Researcher: The target is the bacterial RNA-binding protein Hfq: MAAVNIQDNVLQYLKSEREIIKIFLMKGFQIQGTVIDFDTFVILLESEGKKQLIYKHAISTIQLPDNFNLTA

The starting antibody Fv, numbered sequentially along each chain, is: VH: QVQLQQPGAELVKPGTSMKLSCKASGYTFTDYLMHWVKQRPGQGLEWIGMIDPEDGKTKYNENFKSKATLTVDKSSSTAYMQFSSLTSEDSAVYYCVRGLLSDSSISLGFMYWGQGTTLTVSS VL: DIVLTQSPASLAVSLGQRATISCRASESVDDEYGSNLHWYQQKPGQPPKLLIFRALFLKSGIPVRFSGSGSRTDFTLTINPVEADDVATYYCHQDYKSPSTFGSGTKLEIK

Modelled complex:
């Protein structure tokens, strides 16, 4: 049974497509922007012309674009 | 909005040299690899090669290494494929395709295709 | 080169039924993130249109009746239910190893 790294596939898609997404943080704060880059621990987001380094452990949810699906 | 504009058709004589163009718009041209794909009528798809528009580095399918030369013009956001000497075997539809971010390690397939140029090599 | 073998070469399916298309790679196309296997639809006079990337991910804007499955060497594209708009040729594609290669195609018709 092959392991699929859903997180990295999704983040790479968001980075490549420069999609504007919304990230919800654990304390209810939200940030809207585009993924510039990411690694194991962080996502670099550009929001309103400014870059923010978001630690993945602080993220509750990433709101994905409409019709983005993992098929079964 | 990502667009790749290609001429619809080209008619050329055998033995000539020809340069096909692909004008990119709606994105940062130098951030993404550009690929070229050949399709002969009623046949499948063949990958020709790719070019990194930032530095001009190329990778070719060995079958096309002596036939095609890939270049870019950053100032006009245009990719080119030049044929060395045309034969009837080169008659096909040629697509330019926007590839991955040039520094990406995770492929996402080919999402953006030009409409294709139908090249006819005829005496 | 990695050879992709599609089956069947053509199929006819009634409207509302399931269509299943197979792609077998001559060697594994998996990396540490999943499978480098993609599916395209092509209608006459048009470029290929990406349906499924990395075997399992539906491209934005593609109907949910398209789905992909498989890993390593064996992959499947499923269309359920088949609609009239689905008449086309379908290709699998790998970009795990250079040169990138495509399957020979599967023509889908409505019977």
């Amino acid at each position: 049974m092959a392991a699929v790294n859903i997180q990295d596939n999704v983040l790479q898609y968001l980075k490549s497509e420069r999609e504007i997404i919304k990230i919800f943080l654990m304390k209810g704060f939200q940030i809207q922007g585009t993924v510039i880059d990411f690694d194991t621990f962080v996502i670099l987001l550009e929001s309103e012309g400014k870059k923010q380094l978001i630690y993945k452990h602080a993220i509750s949810t990433i709101q994905l674009p409409d019709n983005f699906n993992l098929t079964a | 909005q990502v667009q790749l504009q290609q001429p619809g058709a080209e008619l050329v004589k055998p033995g000539t040299s020809m340069k096909l163009s692909c004008k990119a718009s709606g994105y940062t041209f130098t951030d993404y690899l550009m690929h070229w794909v050949k399709q002969r009528p009623g046949q499948g798809l063949e990958w020709i090669g790719m070019i990194d528009p930032e530095d001009g580095k190329t990778k070719y399918n060995e079958n096309f290494k002596s036939k095609a030369t890939l270049t870019v013009d950053k100032s006009s956001s245009t990719a080119y494929m030049q044929f060395s000497s045309l034969t009837s075997e080169d008659s096909a539809v040629y697509y330019c395709v926007r590839g991955l971010l040039s520094d990406s390690s995770i492929s996402l397939g080919f999402m953006y295709w030009g409409q294709g140029t139908t090249l006819t090599v005829s005496s | 080169d990695i050879v992709l073998t599609q089956s069947p070469a053509s199929l006819a399916v009634s409207l509302g039924q399931r269509a299943t298309i197979s792609c077998r790679a001559s060697e594994s196309v998996d990396d540490e993130y999943g499978s480098n296997l993609h599916w395209y639809q092509q209608k006459p006079g048009q470029p290929p249109k990406l349906l499924i990337f990395r075997a399992l991910f539906l491209k934005s804007g593609i109907p949910v009746r398209f789905s992909g499955s498989g890993s390593r060497t064996d992959f499947t594209l499923t269309i359920n239910p088949v609609e009239a708009d689905d008449v086309a040729t379908y290709y699998c594609h790998q970009d795990y190893k250079s040169p990138s290669t495509f399957g020979s195609g599967t023509k889908l018709e409505i019977k």

Modeller: All structures and binding effects here are computed predictions, not measurements.

Researcher: Light-chain Tyr33, in CDR-L1, packs against Hfq's Asn5 and Asp8, with backbone hydrogen bonds to Asn5 and Asn9. Would binding suffer with Y33Q?

Modeller: No, it is predicted to hold steady, and the parent sequence stays. Glutamine keeps those contacts and adds a hydrogen bond to Hfq's Asn5, so the ring seems dispensable.

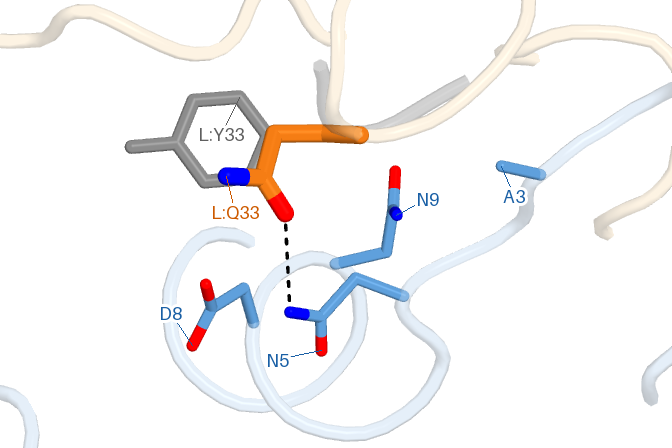
Light-chain Y33Q, old side chain gray and new orange, with Hfq's Asn5, Asp8 and Asn9 in blue. Each close-up shows one of several predicted models, with close polar atoms joined by dashes; the text counts only contacts that most of the models share.

Researcher: Light-chain Phe53, in the framework, rests against Hfq's Tyr13 and Phe68. Is binding lower or higher after F53L?

Modeller: Lower, by prediction, with no reliable pose. This parent sequence may depend on the ring to reach both aromatic residues.

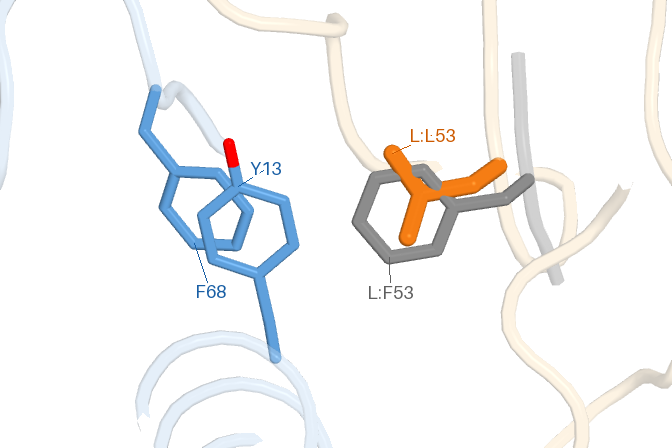
Light-chain F53L with Hfq's Tyr13 and Phe68.

Researcher: In CDR-H3, heavy-chain Leu101 touches Hfq's Lys15 and Ser16, and heavy-chain Ile106 touches Asp8 and Gln12. Light-chain Ser60 hydrogen-bonds to Hfq's Asp66 backbone. How does a candidate with heavy-chain L101Q and I106E plus light-chain S60L compare?

Modeller: Its predicted affinity falls short, and its placement is uncertain. Glutamate near Hfq's Asp8 could be repelled, and leucine lacks serine's hydroxyl, but no change can be singled out.

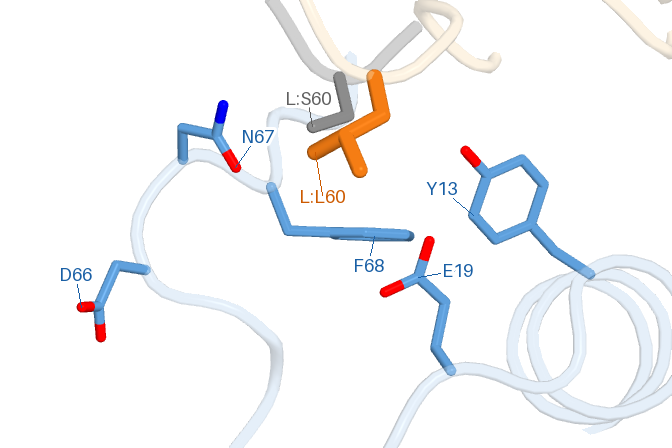
Light-chain S60L with Hfq's Glu19, Asp66 and Asn67.

Researcher: Light-chain Ser100, in CDR-L3, has no lasting contact with Hfq. What does S100A do to the strength of the complex?

Modeller: Nothing notable in the prediction. Alanine makes no steady contact either, so the parent sequence stands.

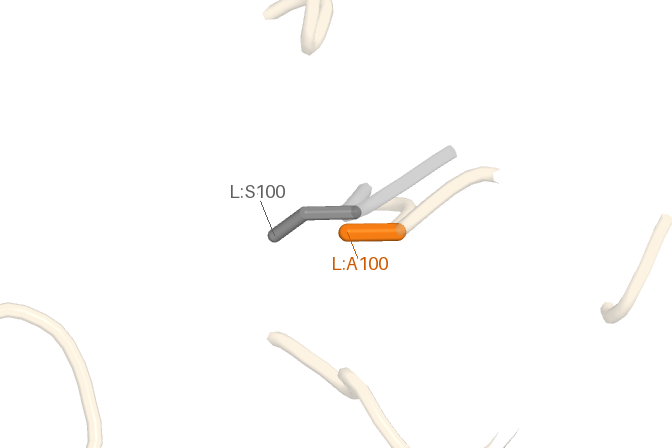
Light-chain S100A, with no Hfq residue near enough to draw.

Researcher: How does light-chain F53V, replacing the ring against Hfq's Tyr13 and Phe68, alter recognition?

Modeller: Predicted recognition worsens, and no clear pose emerges. Valine is shorter still than leucine and probably leaves a gap.

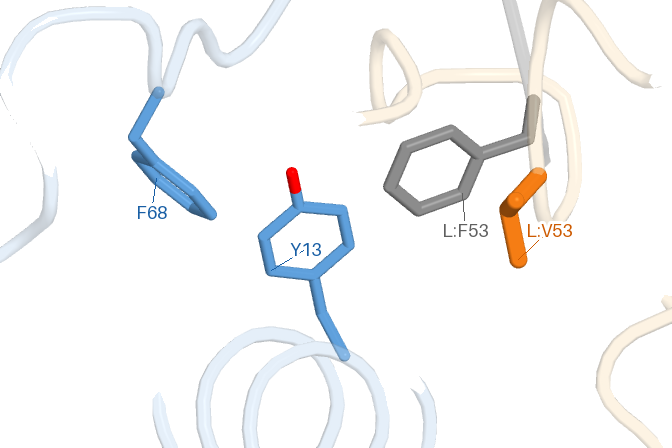
Light-chain F53V with Hfq's Tyr13 and Phe68.

Researcher: Light-chain Arg54, in CDR-L2, hydrogen-bonds to Hfq's Asn9. Should I expect R54Y to leave binding intact or change it?

Modeller: Expect a change for the worse, with the docking in doubt. A rigid tyrosine probably cannot reproduce the bond that flexible arginine makes.

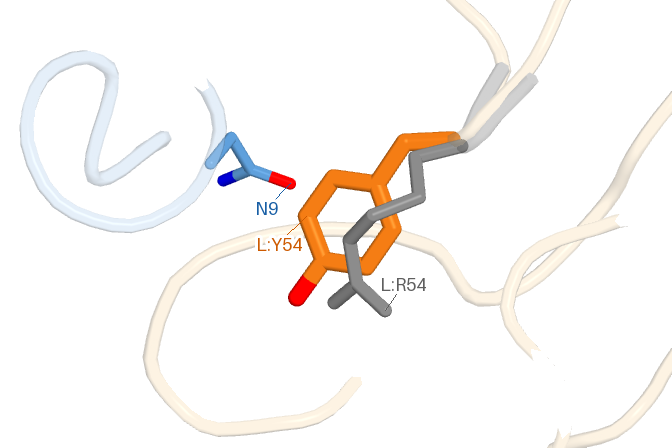
Light-chain R54Y, laid onto the parent sequence's pose, with Hfq's Asn9.

Researcher: Heavy-chain Leu101 lies against Hfq's Lys15 and Ser16. Would binding suffer with L101E?

Modeller: No, computed binding holds, and the parent sequence is kept. Glutamate forms salt bridges with Hfq's Lys15 and Arg18 but stops packing against Ser16. The cost of shedding water from a charge may offset the gain.

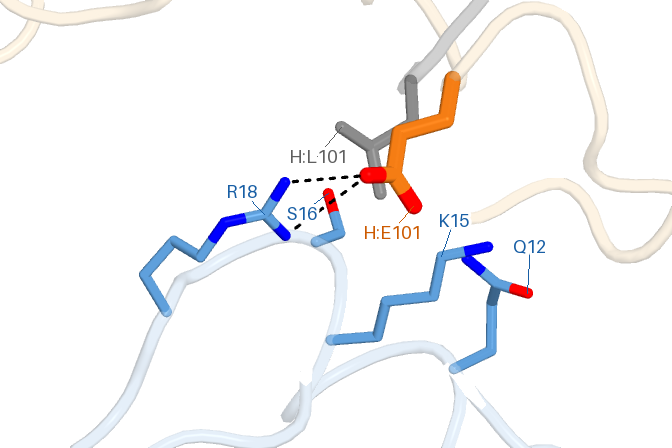
Heavy-chain L101E with Hfq's Lys15, Ser16 and Arg18.

Researcher: Heavy-chain Arg98 forms a salt bridge with Hfq's Glu17, heavy-chain Leu108 contacts Gln12 and Tyr13, and light-chain Phe53 meets Tyr13 and Phe68. Is binding lower or higher with heavy-chain R98K and L108V plus light-chain F53L?

Modeller: Lower in the prediction, with no dependable pose. Shrinking both residues beside Hfq's Tyr13 may loosen the fit. However, F53L is unfavorable alone in this parent sequence, so the other changes cannot be judged.

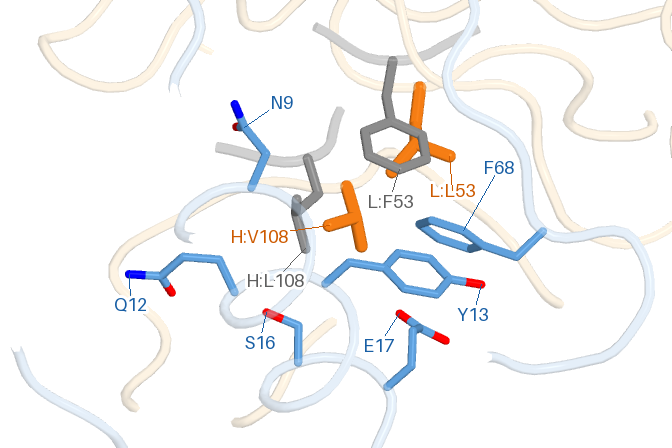
Heavy-chain L108V and light-chain F53L with Hfq's Gln12, Tyr13 and Phe68.

Researcher: Light-chain Leu58, in CDR-L2, pairs backbones with Hfq's Asn69 and packs against Asn69 and Thr71. How does L58Q compare?

Modeller: It closely matches the parent sequence in predicted affinity and is not adopted. Glutamine adds a hydrogen bond to Hfq's Asn69 but loses Thr71, while heavy-chain Met111 leaves Hfq's Glu17. The backbone pairing survives and may matter most.

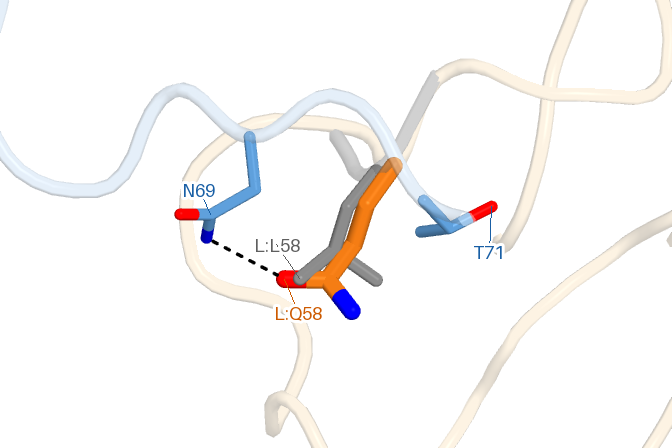
Light-chain L58Q with Hfq's Asn69 and Thr71.

Researcher: Light-chain Asp30 grazes Hfq's Ala2, while light-chain Phe57 nestles among its Val4, Asn9, Phe68 and Leu70. What do D30E and F57L together do to the complex?

Modeller: They are predicted to weaken it, leaving the pose unresolved. I suspect leucine underfills that largely hydrophobic site, though neither change is isolated.

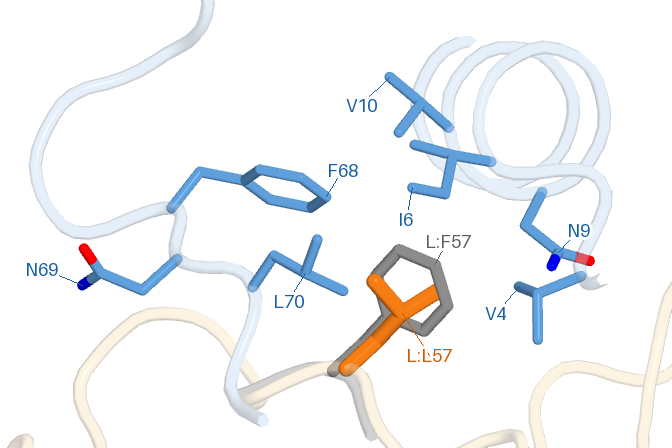
Light-chain F57L with Hfq's Val4, Asn9, Phe68 and Leu70.

Researcher: Heavy-chain Ile106 touches Hfq's Asp8 and Gln12, and heavy-chain Leu108 touches Gln12 and Tyr13. How do I106V and L108I alter recognition?

Modeller: Modelled recognition worsens, without a trustworthy pose. Both changes keep the hydrophobic character, which suggests that length or branching matters against this helix.

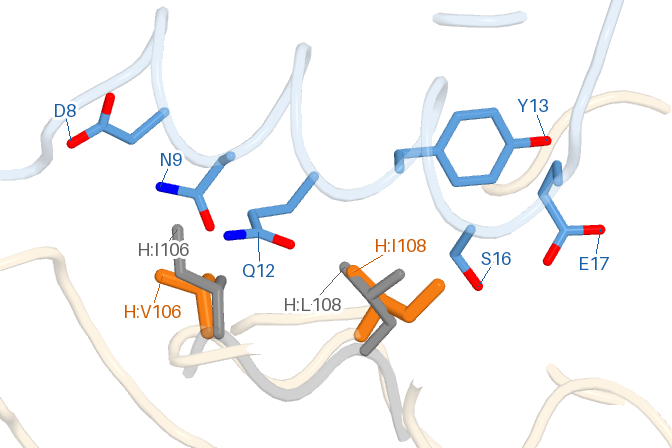
Heavy-chain I106V and L108I with Hfq's Asp8, Gln12 and Tyr13.

Researcher: Heavy-chain Tyr112 packs against and hydrogen-bonds to Hfq's Glu17. Light-chain Tyr33 contacts Hfq's Asn5, Asp8 and Asn9, while light-chain Asn36 has no steady partner. Should I expect heavy-chain Y112K with light-chain Y33Q and N36S to leave binding intact?

Modeller: Expect a change for the better; this becomes the parent sequence. Heavy-chain Lys112 forms a salt bridge with Hfq's Glu17. Light-chain Gln33 keeps the backbone bonds, and light-chain Ser36 stays uninvolved. Light-chain Arg54, Phe57 and Ser60 gain contacts with Hfq's Asn9, Ile6 and Glu19 respectively, while heavy-chain Asp31 loses its salt bridge to Hfq's Arg18. The new charge pair may help, but the credit is shared.

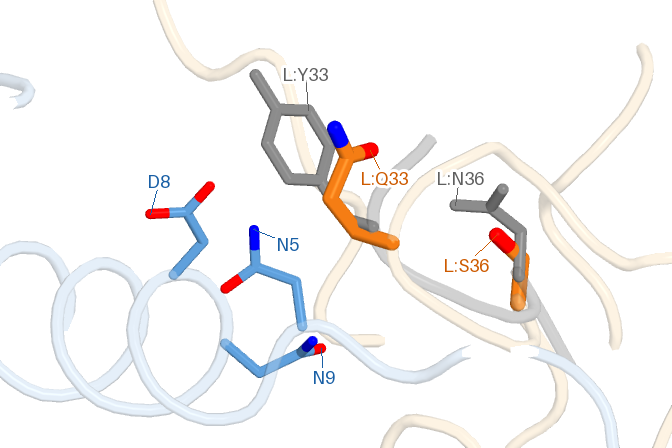
Light-chain Y33Q and N36S with Hfq's Asn5, Asp8 and Asn9.

Researcher: Heavy-chain Asp103 forms a salt bridge with Hfq's Lys15, and light-chain Phe53 still meets Tyr13 and Phe68. Would binding suffer with heavy-chain D103S and light-chain F53L?

Modeller: No, predicted binding holds steady, and the parent sequence stays. Serine only brushes Hfq's Lys15, and leucine keeps Tyr13 but not Phe68. The contacts do not explain why these losses are tolerated; leucine's effect seems to depend on the surrounding sequence.

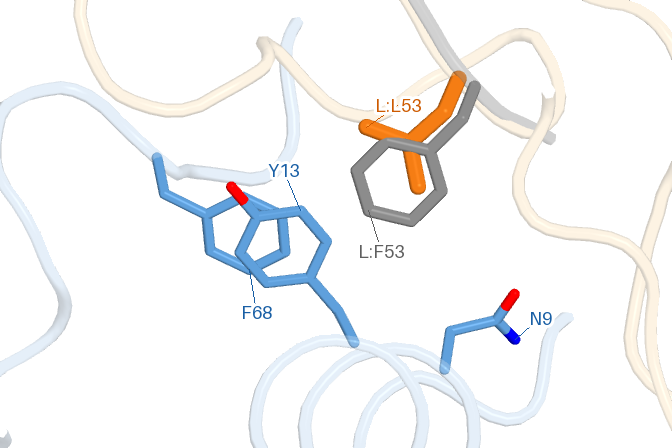
Light-chain F53L with Hfq's Tyr13 and Phe68.

Researcher: Heavy-chain Leu108 sits against Hfq's Gln12 and Tyr13, and light-chain Asp30 skims Ala2. Is binding lower or higher after heavy-chain L108F and light-chain D30E?

Modeller: Lower, as computed. Phenylalanine also reaches Hfq's Ser16, and glutamate bonds to the Ala2 backbone. But heavy-chain Ser104 loses its bond to Hfq's Gln12, and light-chain Arg54 and Phe57 lose packing against Hfq's Asn9 and Ile6. The larger side chains may displace their neighbors.

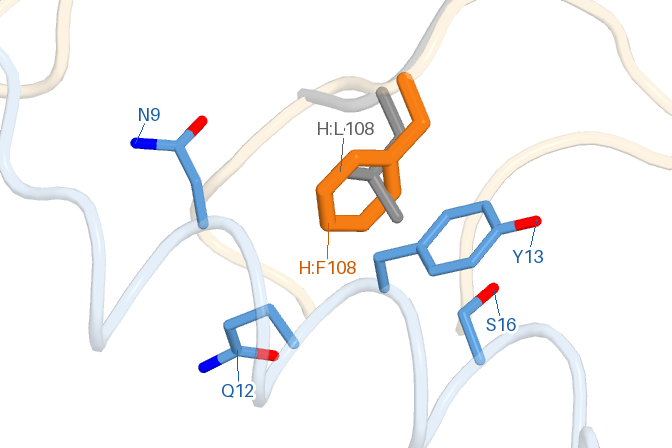
Heavy-chain L108F with Hfq's Gln12, Tyr13 and Ser16.

Researcher: Heavy-chain Tyr32, in CDR-H1, hydrogen-bonds to Hfq's Ser16 backbone. Light-chain Phe57 contacts Hfq's Val4, Ile6, Asn9, Phe68 and Leu70. How does heavy-chain Y32N with light-chain F57Q compare?

Modeller: It falls far short in predicted affinity, with no convincing pose. Glutamine probably suits that oily site poorly, and asparagine may be too short to reach Hfq's Ser16. Either could be responsible.

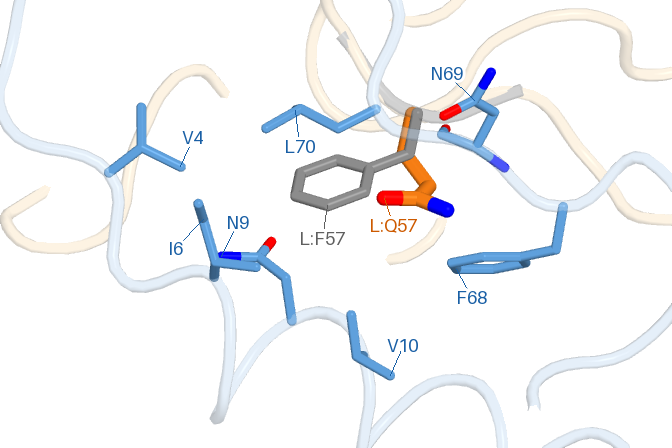
Light-chain F57Q, laid onto the parent sequence's pose, with Hfq's Val4, Ile6, Phe68 and Leu70.

Researcher: Heavy-chain Ser104 hydrogen-bonds to Hfq's Gln12, and light-chain Phe53 lies against Tyr13 and Phe68. What do heavy-chain S104I and light-chain F53L do to the complex?

Modeller: They are predicted to strengthen it, and both enter the parent sequence. Isoleucine spreads across Hfq's Gln12, Lys15 and Ser16, heavy-chain Ser105 takes over hydrogen bonding to Gln12, and the new leucine keeps Tyr13. Heavy-chain Lys112 loses its salt bridge, and heavy-chain Leu108 leaves Hfq's Gln12. Broader coverage of the helix plausibly outweighs these losses, though S104I is never seen alone.

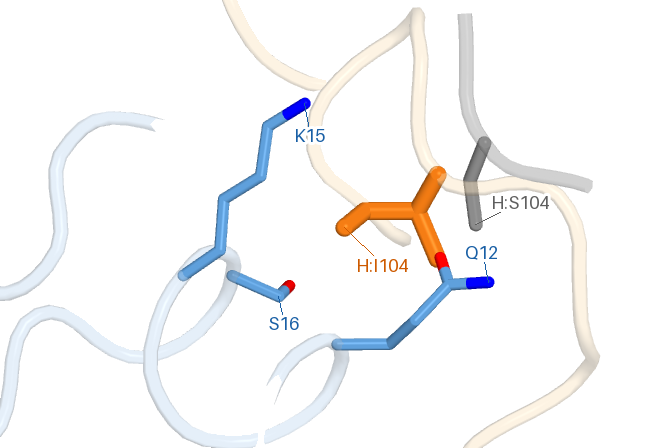
Heavy-chain S104I with Hfq's Gln12, Lys15 and Ser16.

Researcher: Heavy-chain Leu100, in CDR-H3, makes only glancing contact with Hfq's Ser16. How does L100A alter recognition?

Modeller: Predicted recognition improves, and the change is kept. Alanine's contact is equally faint, while light-chain Ser60 gains a bond to Hfq's Asp66 backbone. Less bulk may let the loop settle, but the local contacts do not explain the gain.

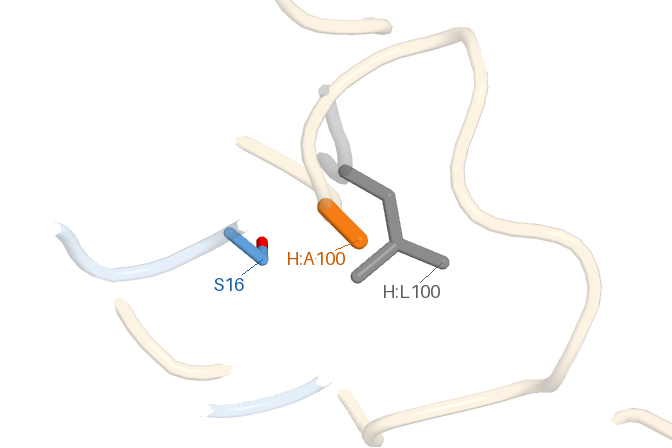
Heavy-chain L100A with Hfq's Ser16.

Researcher: Which candidate is best overall?

Modeller: That last one, with a confident interface and far better predicted binding than the start. It carries heavy-chain L100A, S104I and Y112K and light-chain Y33Q, N36S and F53L: VH: QVQLQQPGAELVKPGTSMKLSCKASGYTFTDYLMHWVKQRPGQGLEWIGMIDPEDGKTKYNENFKSKATLTVDKSSSTAYMQFSSLTSEDSAVYYCVRGALSDISISLGFMKWGQGTTLTVSS VL: DIVLTQSPASLAVSLGQRATISCRASESVDDEQGSSLHWYQQKPGQPPKLLILRALFLKSGIPVRFSGSGSRTDFTLTINPVEADDVATYYCHQDYKSPSTFGSGTKLEIK

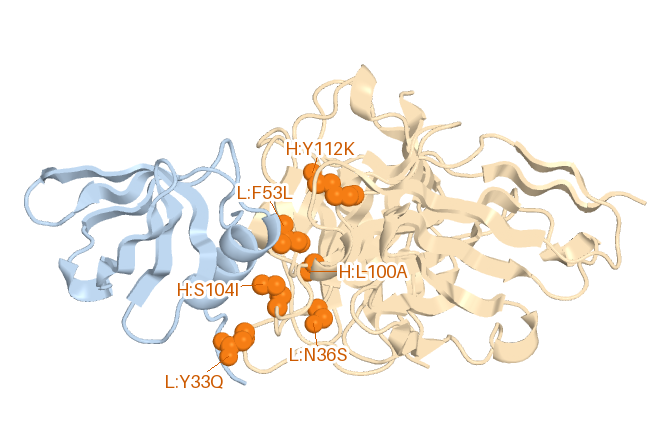
The final complex, Hfq pale blue and antibody pale orange, with changed side chains as orange spheres.

Researcher: What does Hfq want from a binder?

Modeller: The predictions favor hydrophobic packing along Hfq's helix around Gln12, Tyr13 and Ser16, supplied by heavy-chain Ile104, Ile106, Leu108 and Met111 and light-chain Leu53. Heavy-chain position 100 prefers alanine to leucine, while 101 accepts leucine or glutamate. Polar partners flank this patch: heavy-chain Arg98 for Hfq's Glu17, heavy-chain Tyr32 for Ser16, heavy-chain Ser105 for Gln12, and light-chain Arg54 for Asn9.

They also favor aromatic light-chain Phe57 among Hfq's Val4, Ile6, Phe68 and Leu70. Light-chain positions 33 and 58 bond through their backbones and tolerate glutamine.

The predictions argue against light-chain R54Y and F53V, and support leucine at light-chain 53 only alongside other changes. Replacing light-chain Phe57 or heavy-chain Ile106 or Leu108 also looks risky, although that evidence comes entirely from combined changes.